User: The target is an organic solvent tolerance-like N-terminal domain-containing protein from Alphaproteobacteria, possibly just one domain.

Target sequence: MMRLLAIALTGLMSAALTGNAALAQIGNSSLPLDIEADTFEVFDAERHIVWLGNVHVVQGESSLQADRMDVYYNGESEGEGGGWGDIDRIVATDNVFYITPAQRARGDRGVYQMAEEIITLTGEVVITQGDNVITTNRFVNNLATGNSNFGEAGTGERVRMVLQPARTTDEAESSDTPEG

Starting minibinder: MSKGHYKFTGKFRFNFNLIQSFMKILRKGMKKFKTPEEFEKFLEEQLEKAKEKLMEEVKNSEDYEKSLQVAESNLKMMQVFALIFYRRFKEKLQ

Modelled complex:
């Protein structure tokens, strides 16, 4: 007799001891990925999870918020490490906010590519780094390297930046001032 | 409820790393067992282990209500994937 449906919440009182959560041991790319949402939906045939409503994803000190997130995972499960449950990417849609200790960014859409650890924000992007404000149509941040790129070749749009004198030693390297 | 399609409403909070680890364990199990009954027992054991781990986190948490929400949410999604893997195991046999 299959008992999978019966295991649910009843066991809250019979917890066994298991080691600590891995939070303290994880490297940067391995930090816990916490997700909040009002609804979730799994489409197994499509290898696709949808989270809807007040979606908030937290990893370490970084977070991503949106009205909707679509997670695409590998289901062609034969490669050694590949297959079921390996996330390929997360697509955030509407009211996207990306927050790290270094910056806060908003856009209309975001894409997080899991293997590359790259987040891309598009659509009326506004980034705040300390006292500096950057507006652009595309922002790319590589979480593994810390590198950021603003704007995209082929769009024809220039990046606008408002810099404030900082007393700190950390200087953002960004140089494309409008030149007419 | 539609076959292979699961939808839940409420307020959810997931530790998704634990879900990914759970799914990797289930994938390995798909190759080890010969009958649906053996695989079902394996799935039940893995769900019980996951529940035990999540309950330990609840006991050690400063925020009981939040950690309980995580435990409940994670178990629900883990249960969904256990059902999905069980179904796929049976389909693989025929």
């Amino acid at each position: 007799m299959m008992r999978l449906l019966a295991i649910a919440l009843t066991g809250l009182m019979s917890a066994a001891l298991t080691g600590n959560a891995a939070l303290a041991q994880i490297g940067n790319s391995s930090l816990p990925l916490d997700i909040e949402a009002d609804t979730f939906e799994v489409f197994d045939a499509e290898r696709h999870i949808v989270w809807l409503g007040n979606v908030h994803v937290v990893q370490g000190e970084s977070s991503l918020q949106a009205d909707r997130m679509d997670v695409y995972y590998n289901g062609e499960s034969e490669g050694e490490g590949g297959g079921w449950g390996d996330i390929d990417r997360i697509v955030a849609t509407d009211n996207v906010f990306y927050i790290t200790p270094a910056q806060r960014a908003r856009g209309d859409r975001g894409v997080y590519q899991m293997a590359e650890e790259i987040i891309t924000l598009t659509g009326e992007v506004v980034i705040t780094q300390g006292d500096n404000v950057i507006t652009t149509n595309r922002f790319v941040n590589n979480l593994a390297t810390g590198n950021s790129n603003f704007g995209e070749a082929g769009t024809g749009e220039r990046v606008r930046m408002v810099l404030q004198p900082a007393r700190t030693t950390d200087e953002a390297e960004s140089s494309d001032t409008p030149e007419g | 409820m539609s076959k292979g399609h699961y939808k839940f409403t409420g307020k959810f909070r997931f530790n998704f790393n634990l879900i990914q680890s759970f799914m990797k364990i289930l994938r390995k199990g798909m190759k080890k067992f010969k009958t649906p009954e053996e695989f079902e027992k394996f799935l039940e054991e893995q769900l019980e282990k996951a529940k035990e781990k999540l309950m330990e986190e609840v006991k050690n948490s400063e925020d009981y209500e939040k950690s309980l929400q995580v435990a409940e949410s994670n178990l629900k999604m883990m249960q969904v994937f256990a059902l999905i893997f069980y179904r796929r195991f049976k389909e693989k046999l025929q």

Reply: Every structure and binding outcome here is computed rather than measured.

User: Could the binder substitutions Lys11 to Tyr, Met55 to Gln and Ile84 to Tyr together boost binding?

Reply: No, predicted binding falls. Loop residue Tyr11 gains a hydrogen bond to target Glu36. In the helices, Gln55 adds hydrogen bonds to the target's Gly11 and Leu12 backbone, and Tyr84 bonds to target Trp84. However, binder Lys76 and Phe81 leave target Phe40 and Val42, so the new bonds may not repay the lost packing.

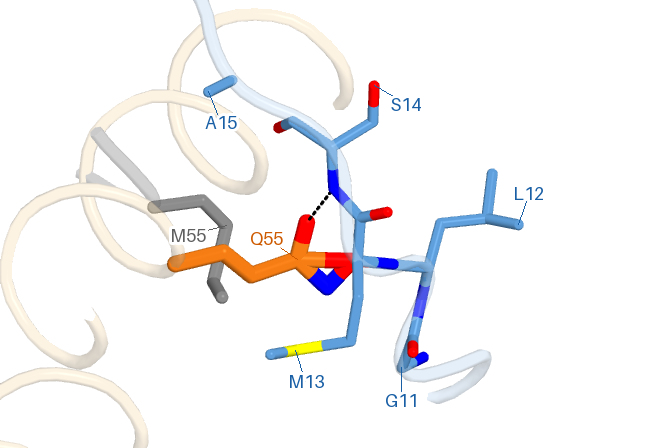
Met55 to Gln near target Gly11, Leu12 and Met13, with the old side chain gray, the new one orange and target residues blue. Each close-up shows one of several predicted models, with close polar atoms joined by dashes; the text goes by what most predictions agree on, which may be fewer bonds.

User: Does combining Lys7 to Glu, Asn17 to Gln and Arg88 to His weaken binding?

Reply: No, predicted binding looks unaffected. Glu7 puts a negative charge beside target Glu41. His88 trades a salt bridge with target Asp44 for a hydrogen bond, but removes a positive charge near target Arg47. Gln17 bonds to the target backbone at Leu31 instead of Leu33. These effects may cancel, and the starting design stays.

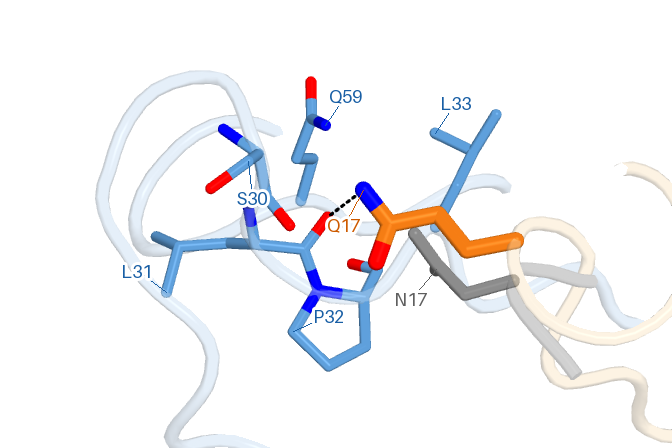
Asn17 to Gln near target Leu31, Pro32 and Leu33.

User: In a word or two, what follows from Tyr6 to Leu, Arg13 to Glu and Phe14 to Glu?

Reply: Steep predicted decline. The mutant cannot be placed reliably on the target. All three original residues lie in strands that pair with the target's, where Arg13 forms a salt bridge with target Glu36 and Phe14 rests against target Ile35 and Phe40. Glutamates plausibly bring repulsion to the first site and charge to the oily second, though no substitution is isolated.

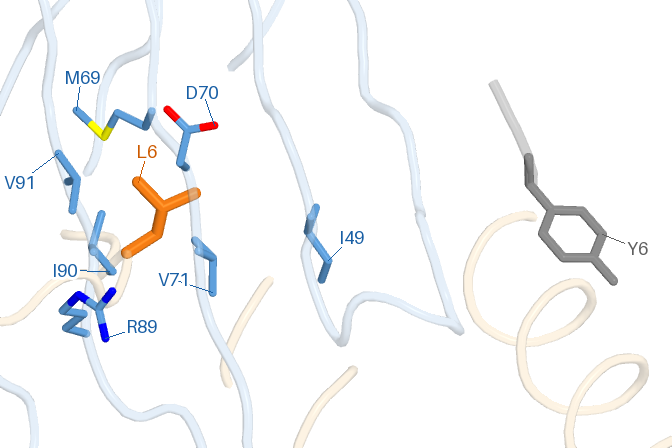
Tyr6 to Leu, laid onto the earlier pose, near target Ile49, Met69 and Val71.

User: Does the mutant with Phe12 to Ile, Glu56 to Arg and Tyr86 to Ala improve binding, or is it a liability?

Reply: It's a predicted liability. Ile12 keeps the strand's backbone bond to target Ala37 but loses the ring's contact with target Asp38. Helix positions 56 and 86 only graze the target beforehand, so reduced coverage at 12 is a reasonable suspect, though unproven.

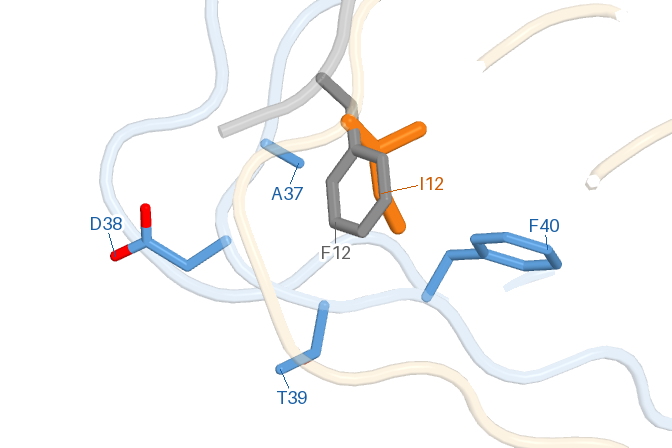
Phe12 to Ile beside target Ala37 to Phe40.

User: Could Phe16 to Ile boost binding?

Reply: Yes, it is predicted to, and this becomes the best design so far. At the start of the first helix, Ile16 retains the backbone bond to target Leu33 and the packing against Leu33 and Ile35, while giving up target Trp51 and Ile87. The binder resettles, so a compact, branched side chain may seat better, although the contacts alone don't explain the gain.

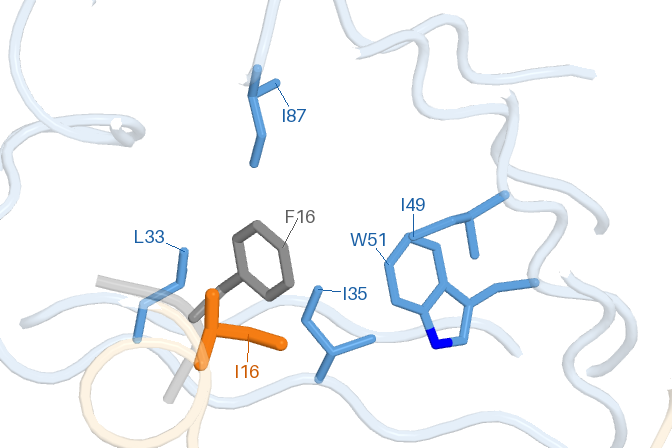
Phe16 to Ile among target Leu33, Ile35, Trp51 and Ile87.

User: With Ile16 carried forward, does adding Lys7 to Tyr, Phe12 to Ser and Lys53 to Asp weaken binding?

Reply: Yes, it is predicted to. Ser12 keeps its backbone bond but loses the ring's packing against target Asp38, Thr39 and Phe40. Tyr7 stays by target Glu41 without lysine's complementary charge, while Asp53 newly touches target Leu23. Position 12 is again a suspect.

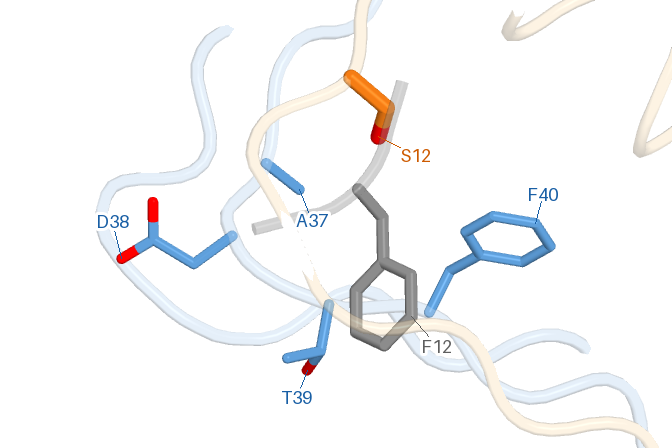
Phe12 to Ser beside target Ala37 to Phe40.

User: What is the binding consequence of Leu18 to Ile?

Reply: None, as modelled. Neither side chain at this first-helix position makes lasting contact with the target. A new salt bridge between binder Lys11 and target Asp38 brings no clear benefit, so Leu18 stays.

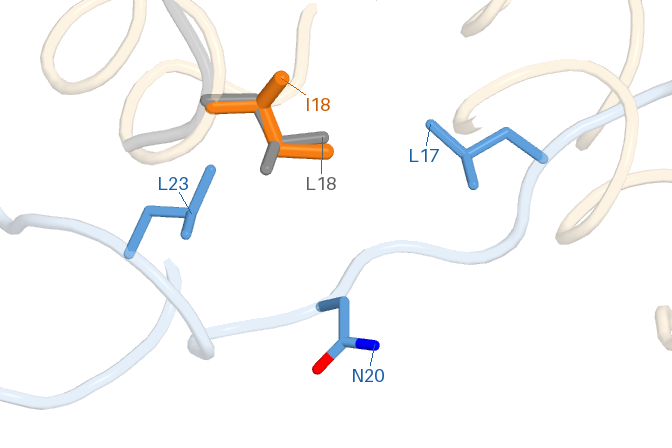
Leu18 to Ile, with target Leu17, Asn20 and Leu23.

User: Does Arg13 to Gly improve binding, or is it a liability?

Reply: It's a liability in the prediction. Arg13 lies against target Glu36 and pairs with its charge, whereas glycine can do neither and may also loosen the strand. Binder Lys66 picks up a salt bridge to Glu36, apparently without making up the loss.

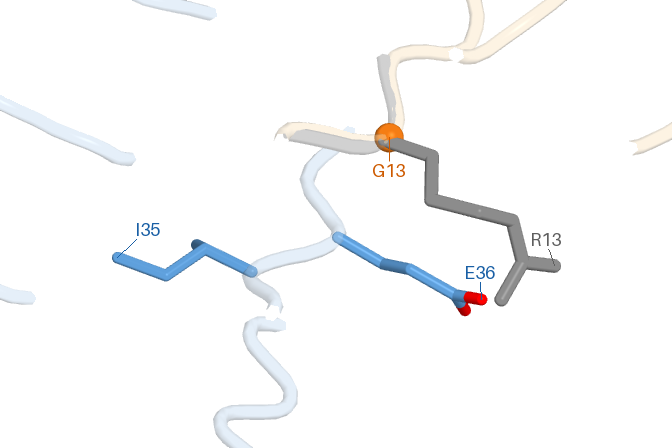
Arg13 to Gly beside target Ile35 and Glu36.

User: Could Phe12 to Asn boost binding?

Reply: No, it is predicted to reduce binding. Asn12 still bonds to target Ala37 and touches Phe40, but no longer covers Asp38 and Thr39. This single substitution agrees with the Ile12 and Ser12 mutants, suggesting that the broad ring supplies something backbone pairing cannot.

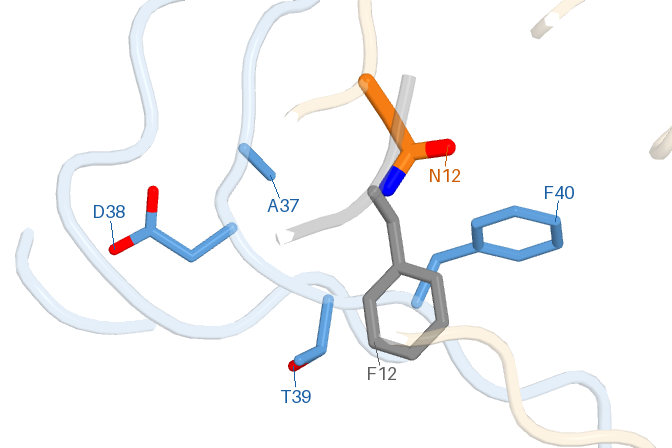
Phe12 to Asn beside target Ala37 to Phe40.

User: Does Glu56 to Ile weaken binding?

Reply: No, computed binding looks unaffected. Glu56, in the second helix, has no stable partner on the target, while Ile56 reaches target Leu17. That hydrophobic contact may be offset as binder Arg27 loses its salt bridge to target Asp86. Glu56 stays.

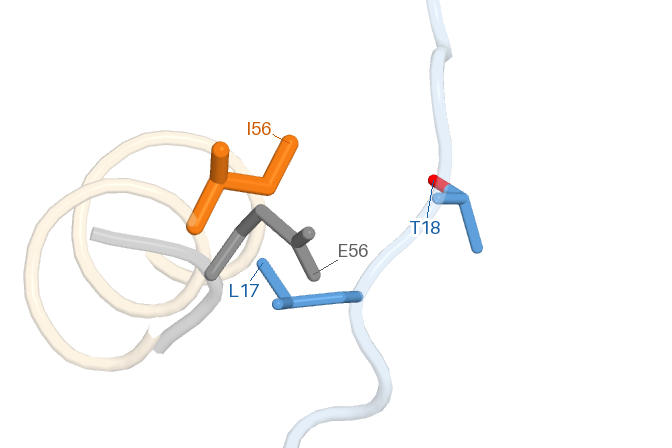
Glu56 to Ile near target Leu17 and Thr18.

User: What is the consequence of Lys3 to Glu, Glu52 to Lys and Lys53 to Glu?

Reply: None predicted. Lys3, near the binder's N-terminus, only brushes target Ala45, and none of the replacements holds a target contact. These charges probably face mostly solvent, and the reversals are not kept.

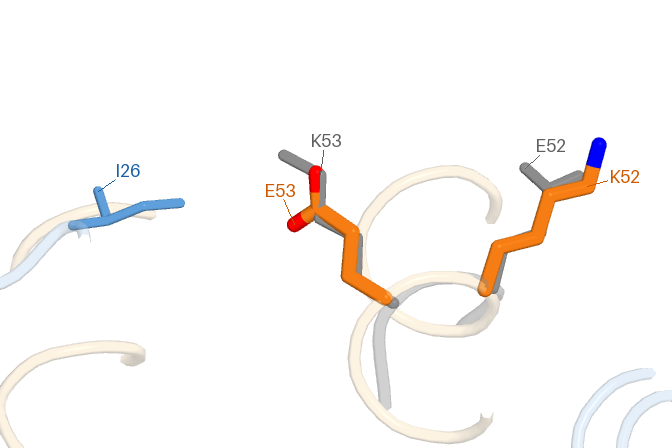
Glu52 to Lys and Lys53 to Glu, with target Ile26.

User: Does Asn17 to Ile improve binding, or is it a liability?

Reply: It's expected to be a liability. In the best design so far, Asn17 hydrogen-bonds to the backbone of target loop residues Ser29, Leu31 and Leu33. Ile17 merely leans on Leu33. The loop seems to favor a polar partner, consistent with the level result for the Gln17 mutant.

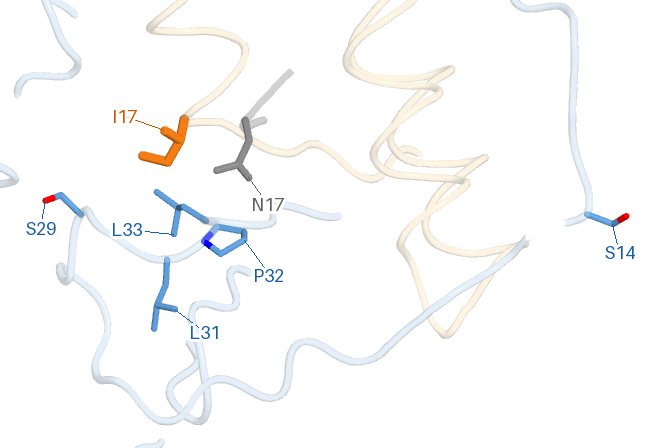
Asn17 to Ile near target Ser29, Leu31, Pro32 and Leu33.

User: Could Glu52 to Arg boost binding?

Reply: No, modelled binding stays level. Neither residue engages the target persistently from this spot in the second helix, as with lysine earlier. Glu52 remains.

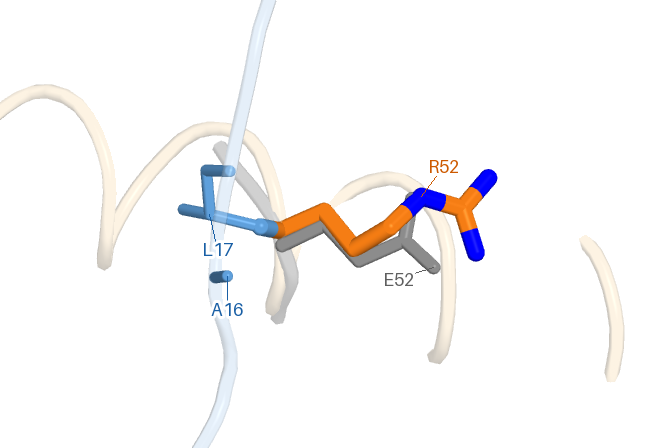
Glu52 to Arg, with target Ala16 and Leu17.

User: Does Ile16 to Leu weaken binding?

Reply: Yes, in the prediction it does. Leu16 preserves the contacts with target Leu33 and Ile35 and even adds Trp51 and Trp84, so lost contacts don't explain it. Since isoleucine outperforms both leucine and phenylalanine, its branching next to the backbone may matter more than reach.

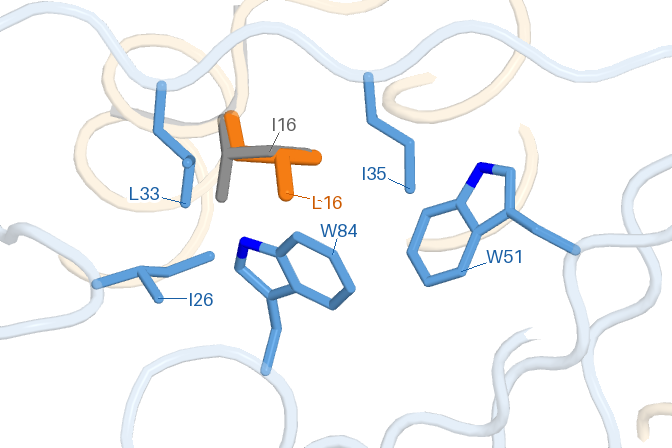
Ile16 to Leu among target Leu33, Ile35, Trp51 and Trp84.

User: What is the consequence of His5 to Tyr, Phe8 to Tyr and Lys76 to Leu?

Reply: Improvement, as predicted, making this the best design so far. Each position keeps its partners. In the first strand, Tyr5 bonds to target Glu41 and rests on Phe43, while Tyr8 pairs with target Phe40. Leu76, in the third helix, also meets Phe40, whose ring may prefer leucine to a charged lysine. Binder Tyr6 and Ile16 gain packing against target Val42 and Trp51, respectively, but no single substitution can be credited.

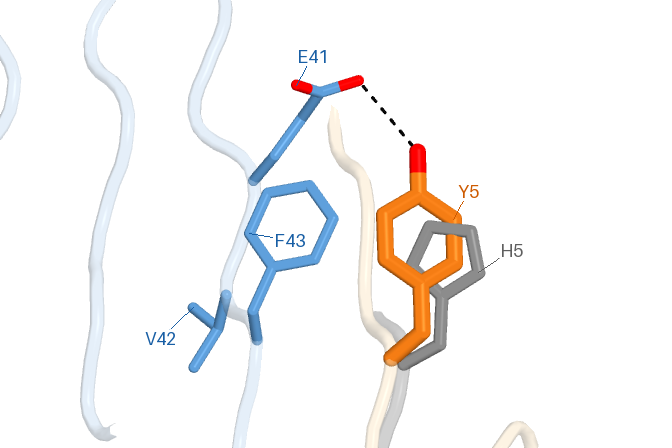
His5 to Tyr beside target Glu41, Val42 and Phe43.

User: Which design is best overall?

Reply: The one carrying His5 to Tyr, Phe8 to Tyr, Phe16 to Ile and Lys76 to Leu. It is predicted to bind far better than the start, with a confidently modelled interface.

Final sequence: MSKGYYKYTGKFRFNINLIQSFMKILRKGMKKFKTPEEFEKFLEEQLEKAKEKLMEEVKNSEDYEKSLQVAESNLLMMQVFALIFYRRFKEKLQ

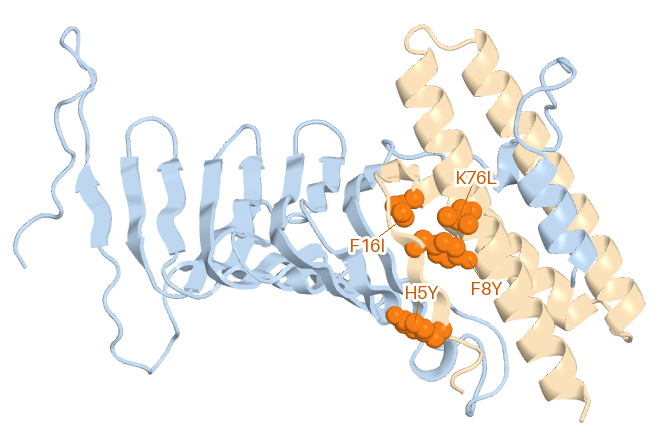
The final complex, with the target pale blue, the binder pale orange and side chains that differ from the start as orange spheres.

User: What does this target want from a binder?

Reply: The predictions favor backbone pairing along target Leu33 to Asp44, reinforced by hydrophobic side chains. Binder Tyr8, Phe12, Phe14, Leu76 and Met77 gather around target Phe40, and Ile16 sits against target Leu33, Ile35 and Trp51. Single substitutions support a large ring at binder position 12, a positive side chain at 13 facing target Glu36, isoleucine at 16 and a hydrogen-bonding amide at 17. Tyr5, Tyr8 and Leu76 are favored as a set.

The predictions argue against shrinking position 12, stripping the side chain from 13, using leucine or phenylalanine at 16, or making 17 hydrophobic. Acidic residues at 13 and 14 look risky, though they appear only in combination. Changes at 3, 18, 52, 53 and 56 offer little, and extra contacts alone do not guarantee better predicted binding.